# Fitting an antibody Fv to a DUF982 protein

This site posed a mixed chemical problem: nonpolar side chains on strands and a helix lay among charged residues and exposed backbone, so a binder had to cover greasy surface while giving polar groups partners. The target was a DUF982 domain-containing protein from Hyphomicrobiales. All structures and binding effects were computed, not measured.

Target: MTERIIGVAAKHPDGGVYSLLAPARHGQILRLVIAAYPDDPNAAHKCIQGFVTDGFRFVGREEARNIADAAGQSSHRDKKLPELFSEDLW

Starting Fv: VH: EVQLVESGGGLVQPGGSLRLSCAASGFTSNRQIIHWVRKAPGKGLEWVARIEVGTGIKRYADSVKGRFTISADTSKNTAYLQMNSLRAEDTAVYYCSRIVFLFLSLRDYWGQGTLVTVSS VL: DIQMTQSPSSLSASVGDRVTITCRASQDIRYLLAWYQEKPGKAPKLLIYSADILLSGVPSRFSGSRSGTDFTLTISSLQPEDFATYYCQQTGGNPYTFGQGTKVEIK

The predicted pose of the binder on its target:
Amino acid sequence: MTERIIGVAAKHPDGGVYSLLAPARHGQILRLVIAAYPDDPNAAHKCIQGFVTDGFRFVGREEARNIADAAGQSSHRDKKLPELFSEDLW
Amino acid sequence: EVQLVESGGGLVQPGGSLRLSCAASGFTSNRQIIHWVRKAPGKGLEWVARIEVGTGIKRYADSVKGRFTISADTSKNTAYLQMNSLRAEDTAVYYCSRIVFLFLSLRDYWGQGTLVTVSS
Amino acid sequence: DIQMTQSPSSLSASVGDRVTITCRASQDIRYLLAWYQEKPGKAPKLLIYSADILLSGVPSRFSGSRSGTDFTLTISSLQPEDFATYYCQQTGGNPYTFGQGTKVEIK
């Protein structure tokens, strides 16, 4: 079975990965990051936005694009952008 | 199973001191924010203090600032609330809690509570 | 301090009813509001964080919403296990503040 994208995620420089399953979007994840770092107003901006897979791992937007394409998850929109966005999938 | 267990409550006279412990069992993430919340008899919930483990940042409710100190020992997965100059209005059940935001899991964990009674 | 005005203080309802509880913040707290359920003899349980994000394992009949400084907890079809006291808590500024609570009782 080909690995699939199942949700959105953000990775903080401290190694923390914050994720929610589809149909959540990155806005909700960033609000959780803000809540997780109540004394750092820049915490959300420090995060790398990406996705979580059914292999339970964080992947960045470019790797996520490759995974989604390989699994046939990409939308019918035919823009070959190097980065995946949650709107491409749900 | 992840659990939080409070201990150290009891009966103490006004002006006395107690130290509450909040021990975590099970695996915890590198980053944690641990809170103390209390519920006085006949009253609602009151947030007391928080500590961000790792950075050491601490915050307190105005009602306890200067009298209570929150701390953590990461080697023991335990947070503490040192309560000095206790007053009758500090009588409450004290809970520790944390929220885990990581990796497909948004969950809260609470201890069972420990009773502090401040009375002559 | 940021005050949270929670209403109603109590309500009576039957199983199957739609229940709505509100909190109003005294100043802007963005989305930084949580909803808790408390039952006698038990620790509080977080239901909703950041205004509208359900915690894992919380039934989908619970939902939260925000309009400016007004926040709403809705239980779409009340179940027997939902009779409890509900609290909102703002986490937008120190000290964190709870509303006074809403007791939901069986009619």

Numbering runs sequentially along each chain, not by an antibody scheme. Each mutant was built on and compared with the best design so far, the incumbent.

## 1. Light-chain Asp52Phe and Ile53Val

Introducing Asp52Phe and Ile53Val into CDR-L2 brought a steep decline in predicted binding. Asp52 had formed a salt bridge with target Arg31, while Ile53 lay against target Leu20, Gln28 and Leu32. The mutant could not be placed reliably. Losing the charge or trimming the nonpolar contact could each have contributed.

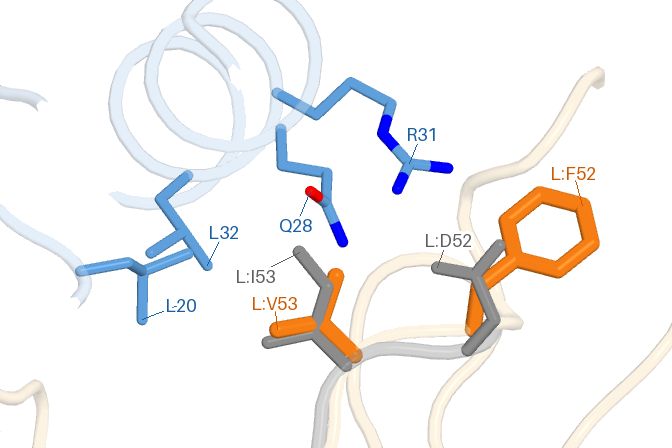
Light-chain Asp52Phe and Ile53Val, overlaid on the earlier pose near target Leu20, Gln28, Arg31 and Leu32, with old side chains gray, new ones orange and target residues blue. Dashes in these pictures mark polar contacts in a single prediction; the text follows the consensus of the predictions, so the two can differ.

## 2. Heavy-chain Leu104Ile

With Leu104Ile in CDR-H3, predicted affinity stayed about where it was, and the incumbent stood. Isoleucine kept leucine's contacts with target Leu21, Val52 and Phe56 but lost a backbone hydrogen bond to target Ser19. The nonpolar patch apparently accepted either shape.

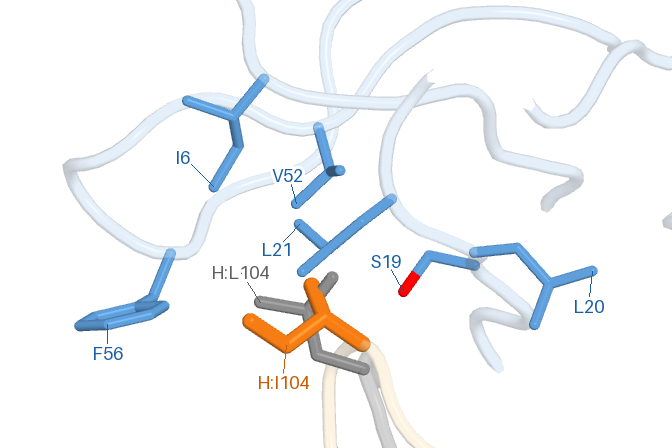
Heavy-chain Leu104Ile among target Ser19, Leu21, Val52 and Phe56.

## 3. Light-chain Arg30Lys

Arg30Lys in CDR-L1 yielded a binder predicted to grip more firmly, and it became the incumbent. Arginine had only grazed target Ile34, and lysine made no lasting contact. Light-chain Ser50 gained a hydrogen bond to target Arg31, so the benefit may have been indirect.

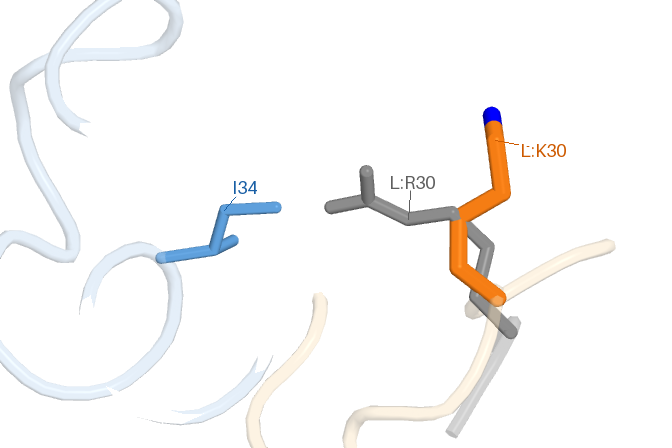
Light-chain Arg30Lys beside target Ile34.

## 4. Heavy-chain Arg31Leu

Arg31Leu in CDR-H1 seemed to diminish modelled affinity sharply. The arginine had hydrogen-bonded to the backbone of target Ala36 and rested against target Tyr37. Leucine, shorter and without a polar tip, left no dependable pose.

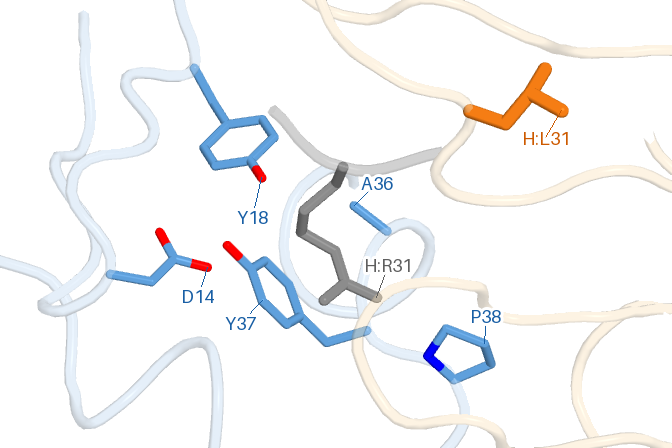
Heavy-chain Arg31Leu, overlaid on the earlier pose near target Ala36 and Tyr37.

## 5. Heavy-chain Arg31Ile

Against the incumbent, Arg31Ile was predicted to be far weaker. Its pose was also uncertain. Two different aliphatic shapes had now failed to replace arginine beside target Ala36 and Tyr37, suggesting a need for reach, positive charge or both.

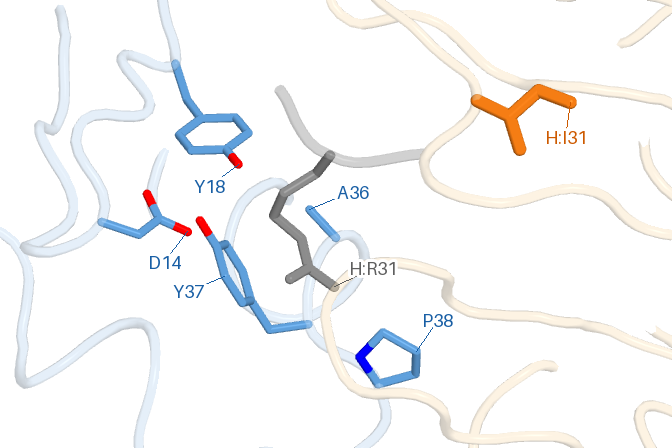
Heavy-chain Arg31Ile, overlaid on the earlier pose near target Ala36 and Tyr37.

## 6. Heavy-chain Phe103Tyr and Leu106Ile

Checked in silico, Phe103Tyr with Leu106Ile looked like an upgrade, and both CDR-H3 substitutions were carried forward. In the incumbent, Phe103 touched target Val52 and Phe56; tyrosine also reached target Val17 and Arg57. Ile106 met target Leu32, where leucine had lacked steady contact. Heavy-chain Leu104 added target Leu20, while light-chain Ser50 lost its new hydrogen bond.

Broader packing may explain the gain, although the starting design had made similar contacts at 103 and 106. Neither substitution could be credited alone.

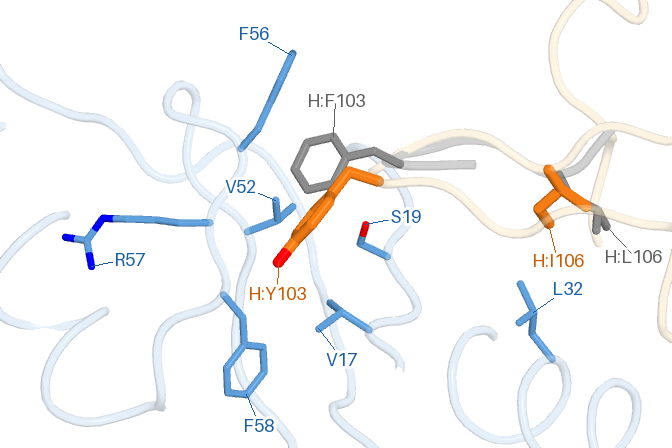
Heavy-chain Phe103Tyr and Leu106Ile with target Val17, Leu32, Val52, Phe56 and Arg57.

## 7. Heavy-chain Ile57Leu and light-chain Asp52Arg

Introducing Ile57Leu and Asp52Arg produced a large decline in predicted binding, with no trustworthy pose. Ile57 in CDR-H2 had leaned on target Asp39. The charge reversal at light-chain 52 was the likelier cause, since it replaced the salt bridge to target Arg31 with potential repulsion, but it was not tested alone.

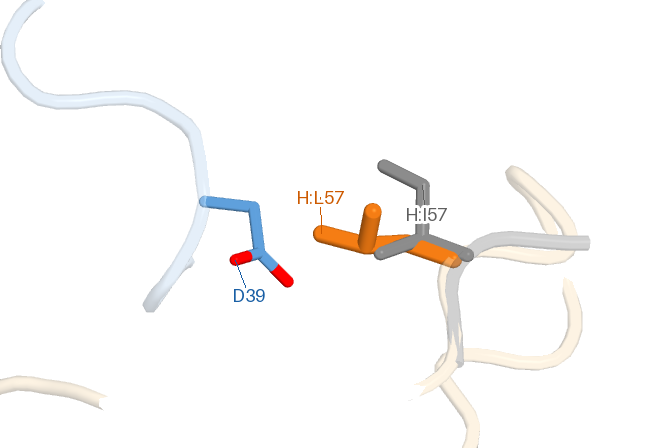
Heavy-chain Ile57Leu, overlaid on the earlier pose beside target Asp39.

## 8. Heavy-chain Asp108Asn

With Asp108Asn in CDR-H3, predicted affinity fell steeply. Neither side chain held a contact with the target. However, heavy-chain Leu104 lost its contacts with target Ser19 and Leu20, and the backbone hydrogen bonding to Ser19 passed to heavy-chain Tyr103. The aspartate may have helped set the loop's shape.

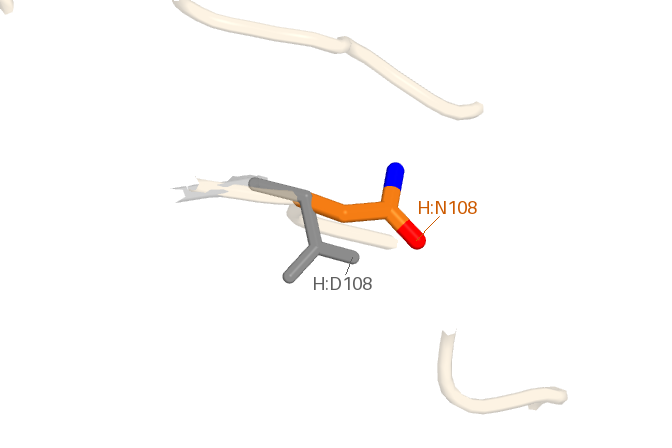
Heavy-chain Asp108Asn, with no target residue close enough to draw.

## 9. Heavy-chain Arg50Pro and light-chain Tyr49Phe

Arg50Pro with Tyr49Phe yielded a binder predicted to grip far less firmly. Arg50 in CDR-H2 had touched target Pro38 and formed a salt bridge with target Asp39. Proline did neither, and heavy-chain Ile33 shifted from target Pro38 to Ala36. At framework position 49, phenylalanine still touched target Ala35 but lost tyrosine's hydrogen bond to its backbone. Proline was the stronger suspect, as it removed a charge and could distort the backbone, though the effects were not separated.

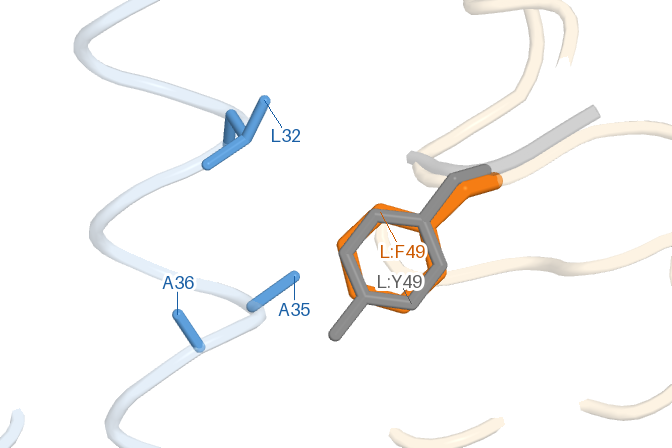
Light-chain Tyr49Phe near target Leu32, Ala35 and Ala36.

## 10. Heavy-chain Ser29Ile

Ser29Ile in CDR-H1 seemed to cut modelled affinity severely, leaving the pose unresolved. Serine had no persistent target contact, so the contacts offered no explanation. A bulkier side chain might have disturbed the loop carrying heavy-chain Arg31.

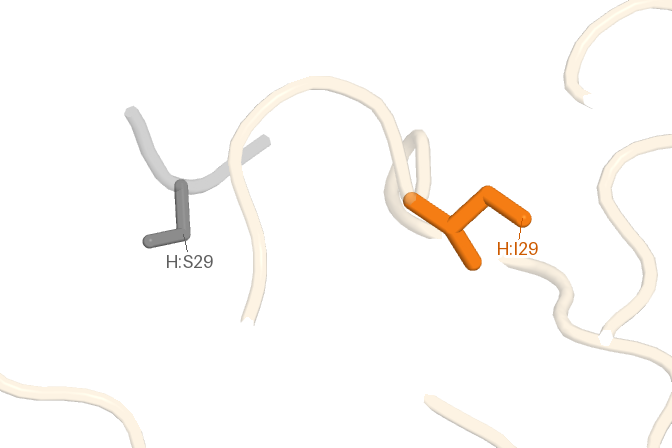
Heavy-chain Ser29Ile, overlaid on the earlier pose, with no target residue close enough to draw.

## 11. Light-chain Tyr49Leu

Against the incumbent, Tyr49Leu was predicted to be stronger, and it was kept. Leucine gave up both the packing and the hydrogen bond at target Ala35 and only brushed target Leu32. Neighbouring light-chain Ser50 gained a backbone hydrogen bond to target Arg31. Removing the ring may have let CDR-L2 settle against the helix; tyrosine's hydrogen bond was evidently dispensable.

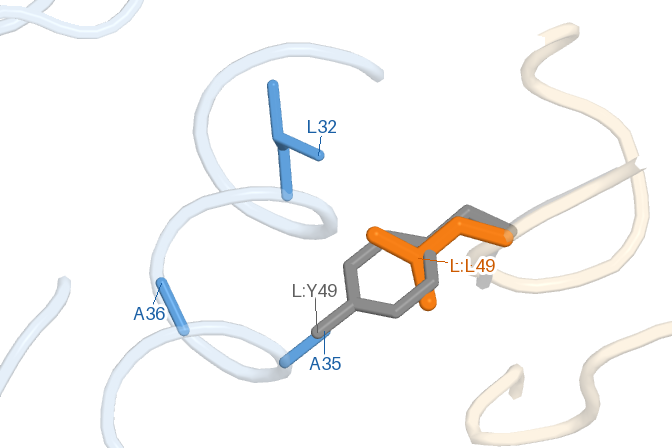
Light-chain Tyr49Leu near target Leu32, Ala35 and Ala36.

## 12. Heavy-chain Arg59Asn and Leu104Tyr

Checked in silico, Arg59Asn with Leu104Tyr looked like a downgrade. In CDR-H2, asparagine reduced a salt bridge with target Asp39 to a glancing contact. Tyr104 kept most of leucine's contacts and added a hydrogen bond to the backbone of target Thr53, but no longer packed against target Ser19 or Leu20. Either loss could have outweighed the new bond.

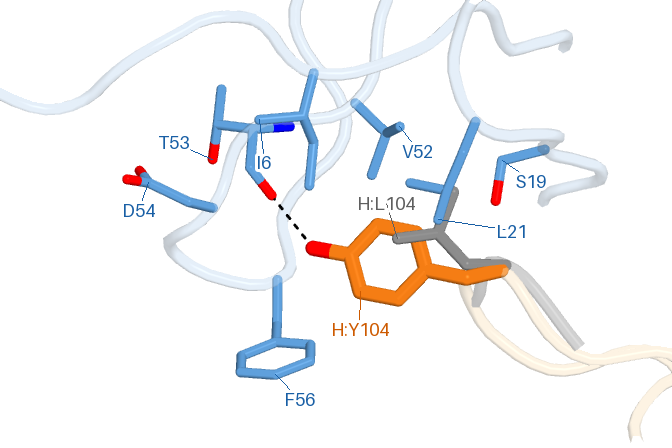
Heavy-chain Leu104Tyr among target Ile6, Ser19, Leu21, Val52, Thr53 and Phe56.

## 13. Heavy-chain Phe101Ile and Tyr103Ser

Introducing Phe101Ile and Tyr103Ser into CDR-H3 brought a decline in predicted binding. Ile101 kept phenylalanine's partners, target Tyr18, Leu32 and Ala36. Ser103 hydrogen-bonded to target Val17 and Ser19 but gave up the ring's packing against target Val17, Val52, Phe56 and Arg57. Heavy-chain Leu104 also lost target Ile6. The new polar contacts probably could not repay the lost packing, though Ile101 may have shared the blame.

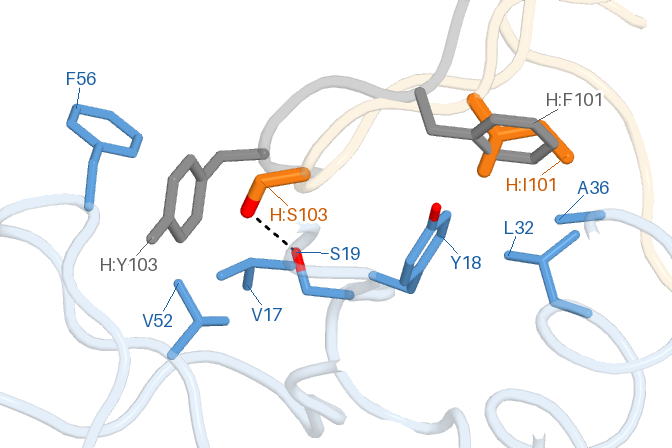
Heavy-chain Phe101Ile and Tyr103Ser with target Val17, Tyr18, Ser19, Leu32, Val52 and Phe56.

## 14. Light-chain Asp52Tyr

With Asp52Tyr, predicted affinity fell sharply and no convincing pose emerged. This substitution stood alone, strengthening the inference that the salt bridge to target Arg31 mattered. Phenylalanine, arginine and tyrosine had all removed the negative charge, although all had also added bulk.

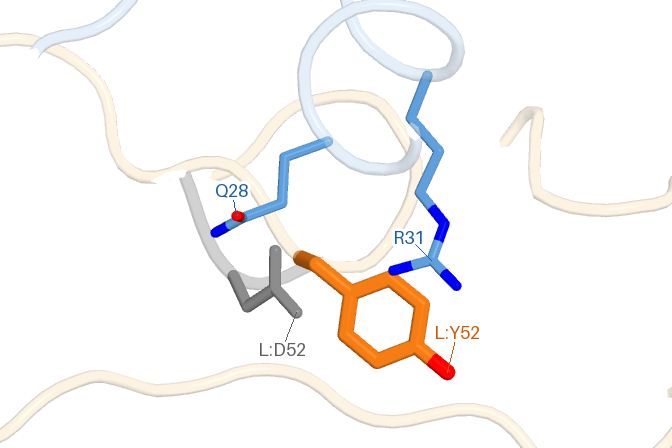
Light-chain Asp52Tyr, overlaid on the earlier pose near target Gln28 and Arg31.

## 15. Heavy-chain Arg31Lys and Phe101Tyr

Arg31Lys with Phe101Tyr yielded a binder predicted to grip about as firmly as the incumbent, which stayed. Lysine still lay against target Tyr37 but lost the hydrogen bond to target Ala36. Tyr101 kept phenylalanine's contacts, while heavy-chain Leu104 lost target Phe56. Unless the substitutions offset each other, a long cationic side chain mattered more at 31 than that particular bond.

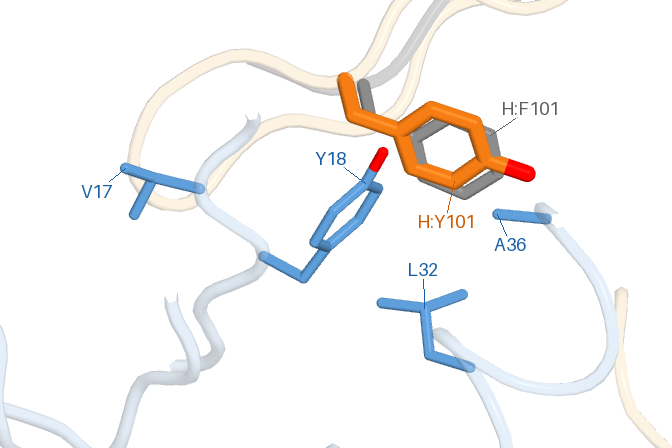
Heavy-chain Phe101Tyr near target Val17, Tyr18, Leu32 and Ala36.

## What the target wanted

Mutant 11 was the best overall, with a confidently modelled interface and far stronger predicted binding than the start. It carried heavy-chain Phe103Tyr and Leu106Ile and light-chain Arg30Lys and Tyr49Leu.

Final Fv: VH: EVQLVESGGGLVQPGGSLRLSCAASGFTSNRQIIHWVRKAPGKGLEWVARIEVGTGIKRYADSVKGRFTISADTSKNTAYLQMNSLRAEDTAVYYCSRIVFLYLSIRDYWGQGTLVTVSS VL: DIQMTQSPSSLSASVGDRVTITCRASQDIKYLLAWYQEKPGKAPKLLILSADILLSGVPSRFSGSRSGTDFTLTISSLQPEDFATYYCQQTGGNPYTFGQGTKVEIK

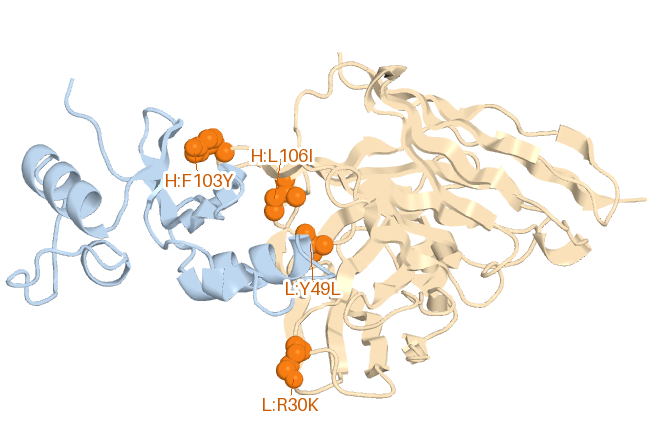
The final complex, with the target pale blue, the binder pale orange and side chains that differ from the start as orange spheres.

The predictions favored a nonpolar CDR-H3 across the target's strands and helix: an aromatic ring at heavy-chain 101 against target Tyr18, tyrosine at 103 over target Val52 and Phe56, leucine or isoleucine at 104 by target Leu21, and isoleucine at 106 against target Leu32. On the light chain, they favored lysine over arginine at 30 and leucine over tyrosine at 49.

Around this core, they favored light-chain Asp52 facing target Arg31 and a long cationic residue at heavy-chain 31 beside target Tyr37. Heavy-chain Arg50 and Arg59, both facing target Asp39, also seemed worth keeping, though that evidence came only from double mutants.

They argued against stripping those charges, trading the ring at heavy-chain 103 for a small polar group, or treating heavy-chain Ser29 and Asp108 as free to change because they lacked target contacts.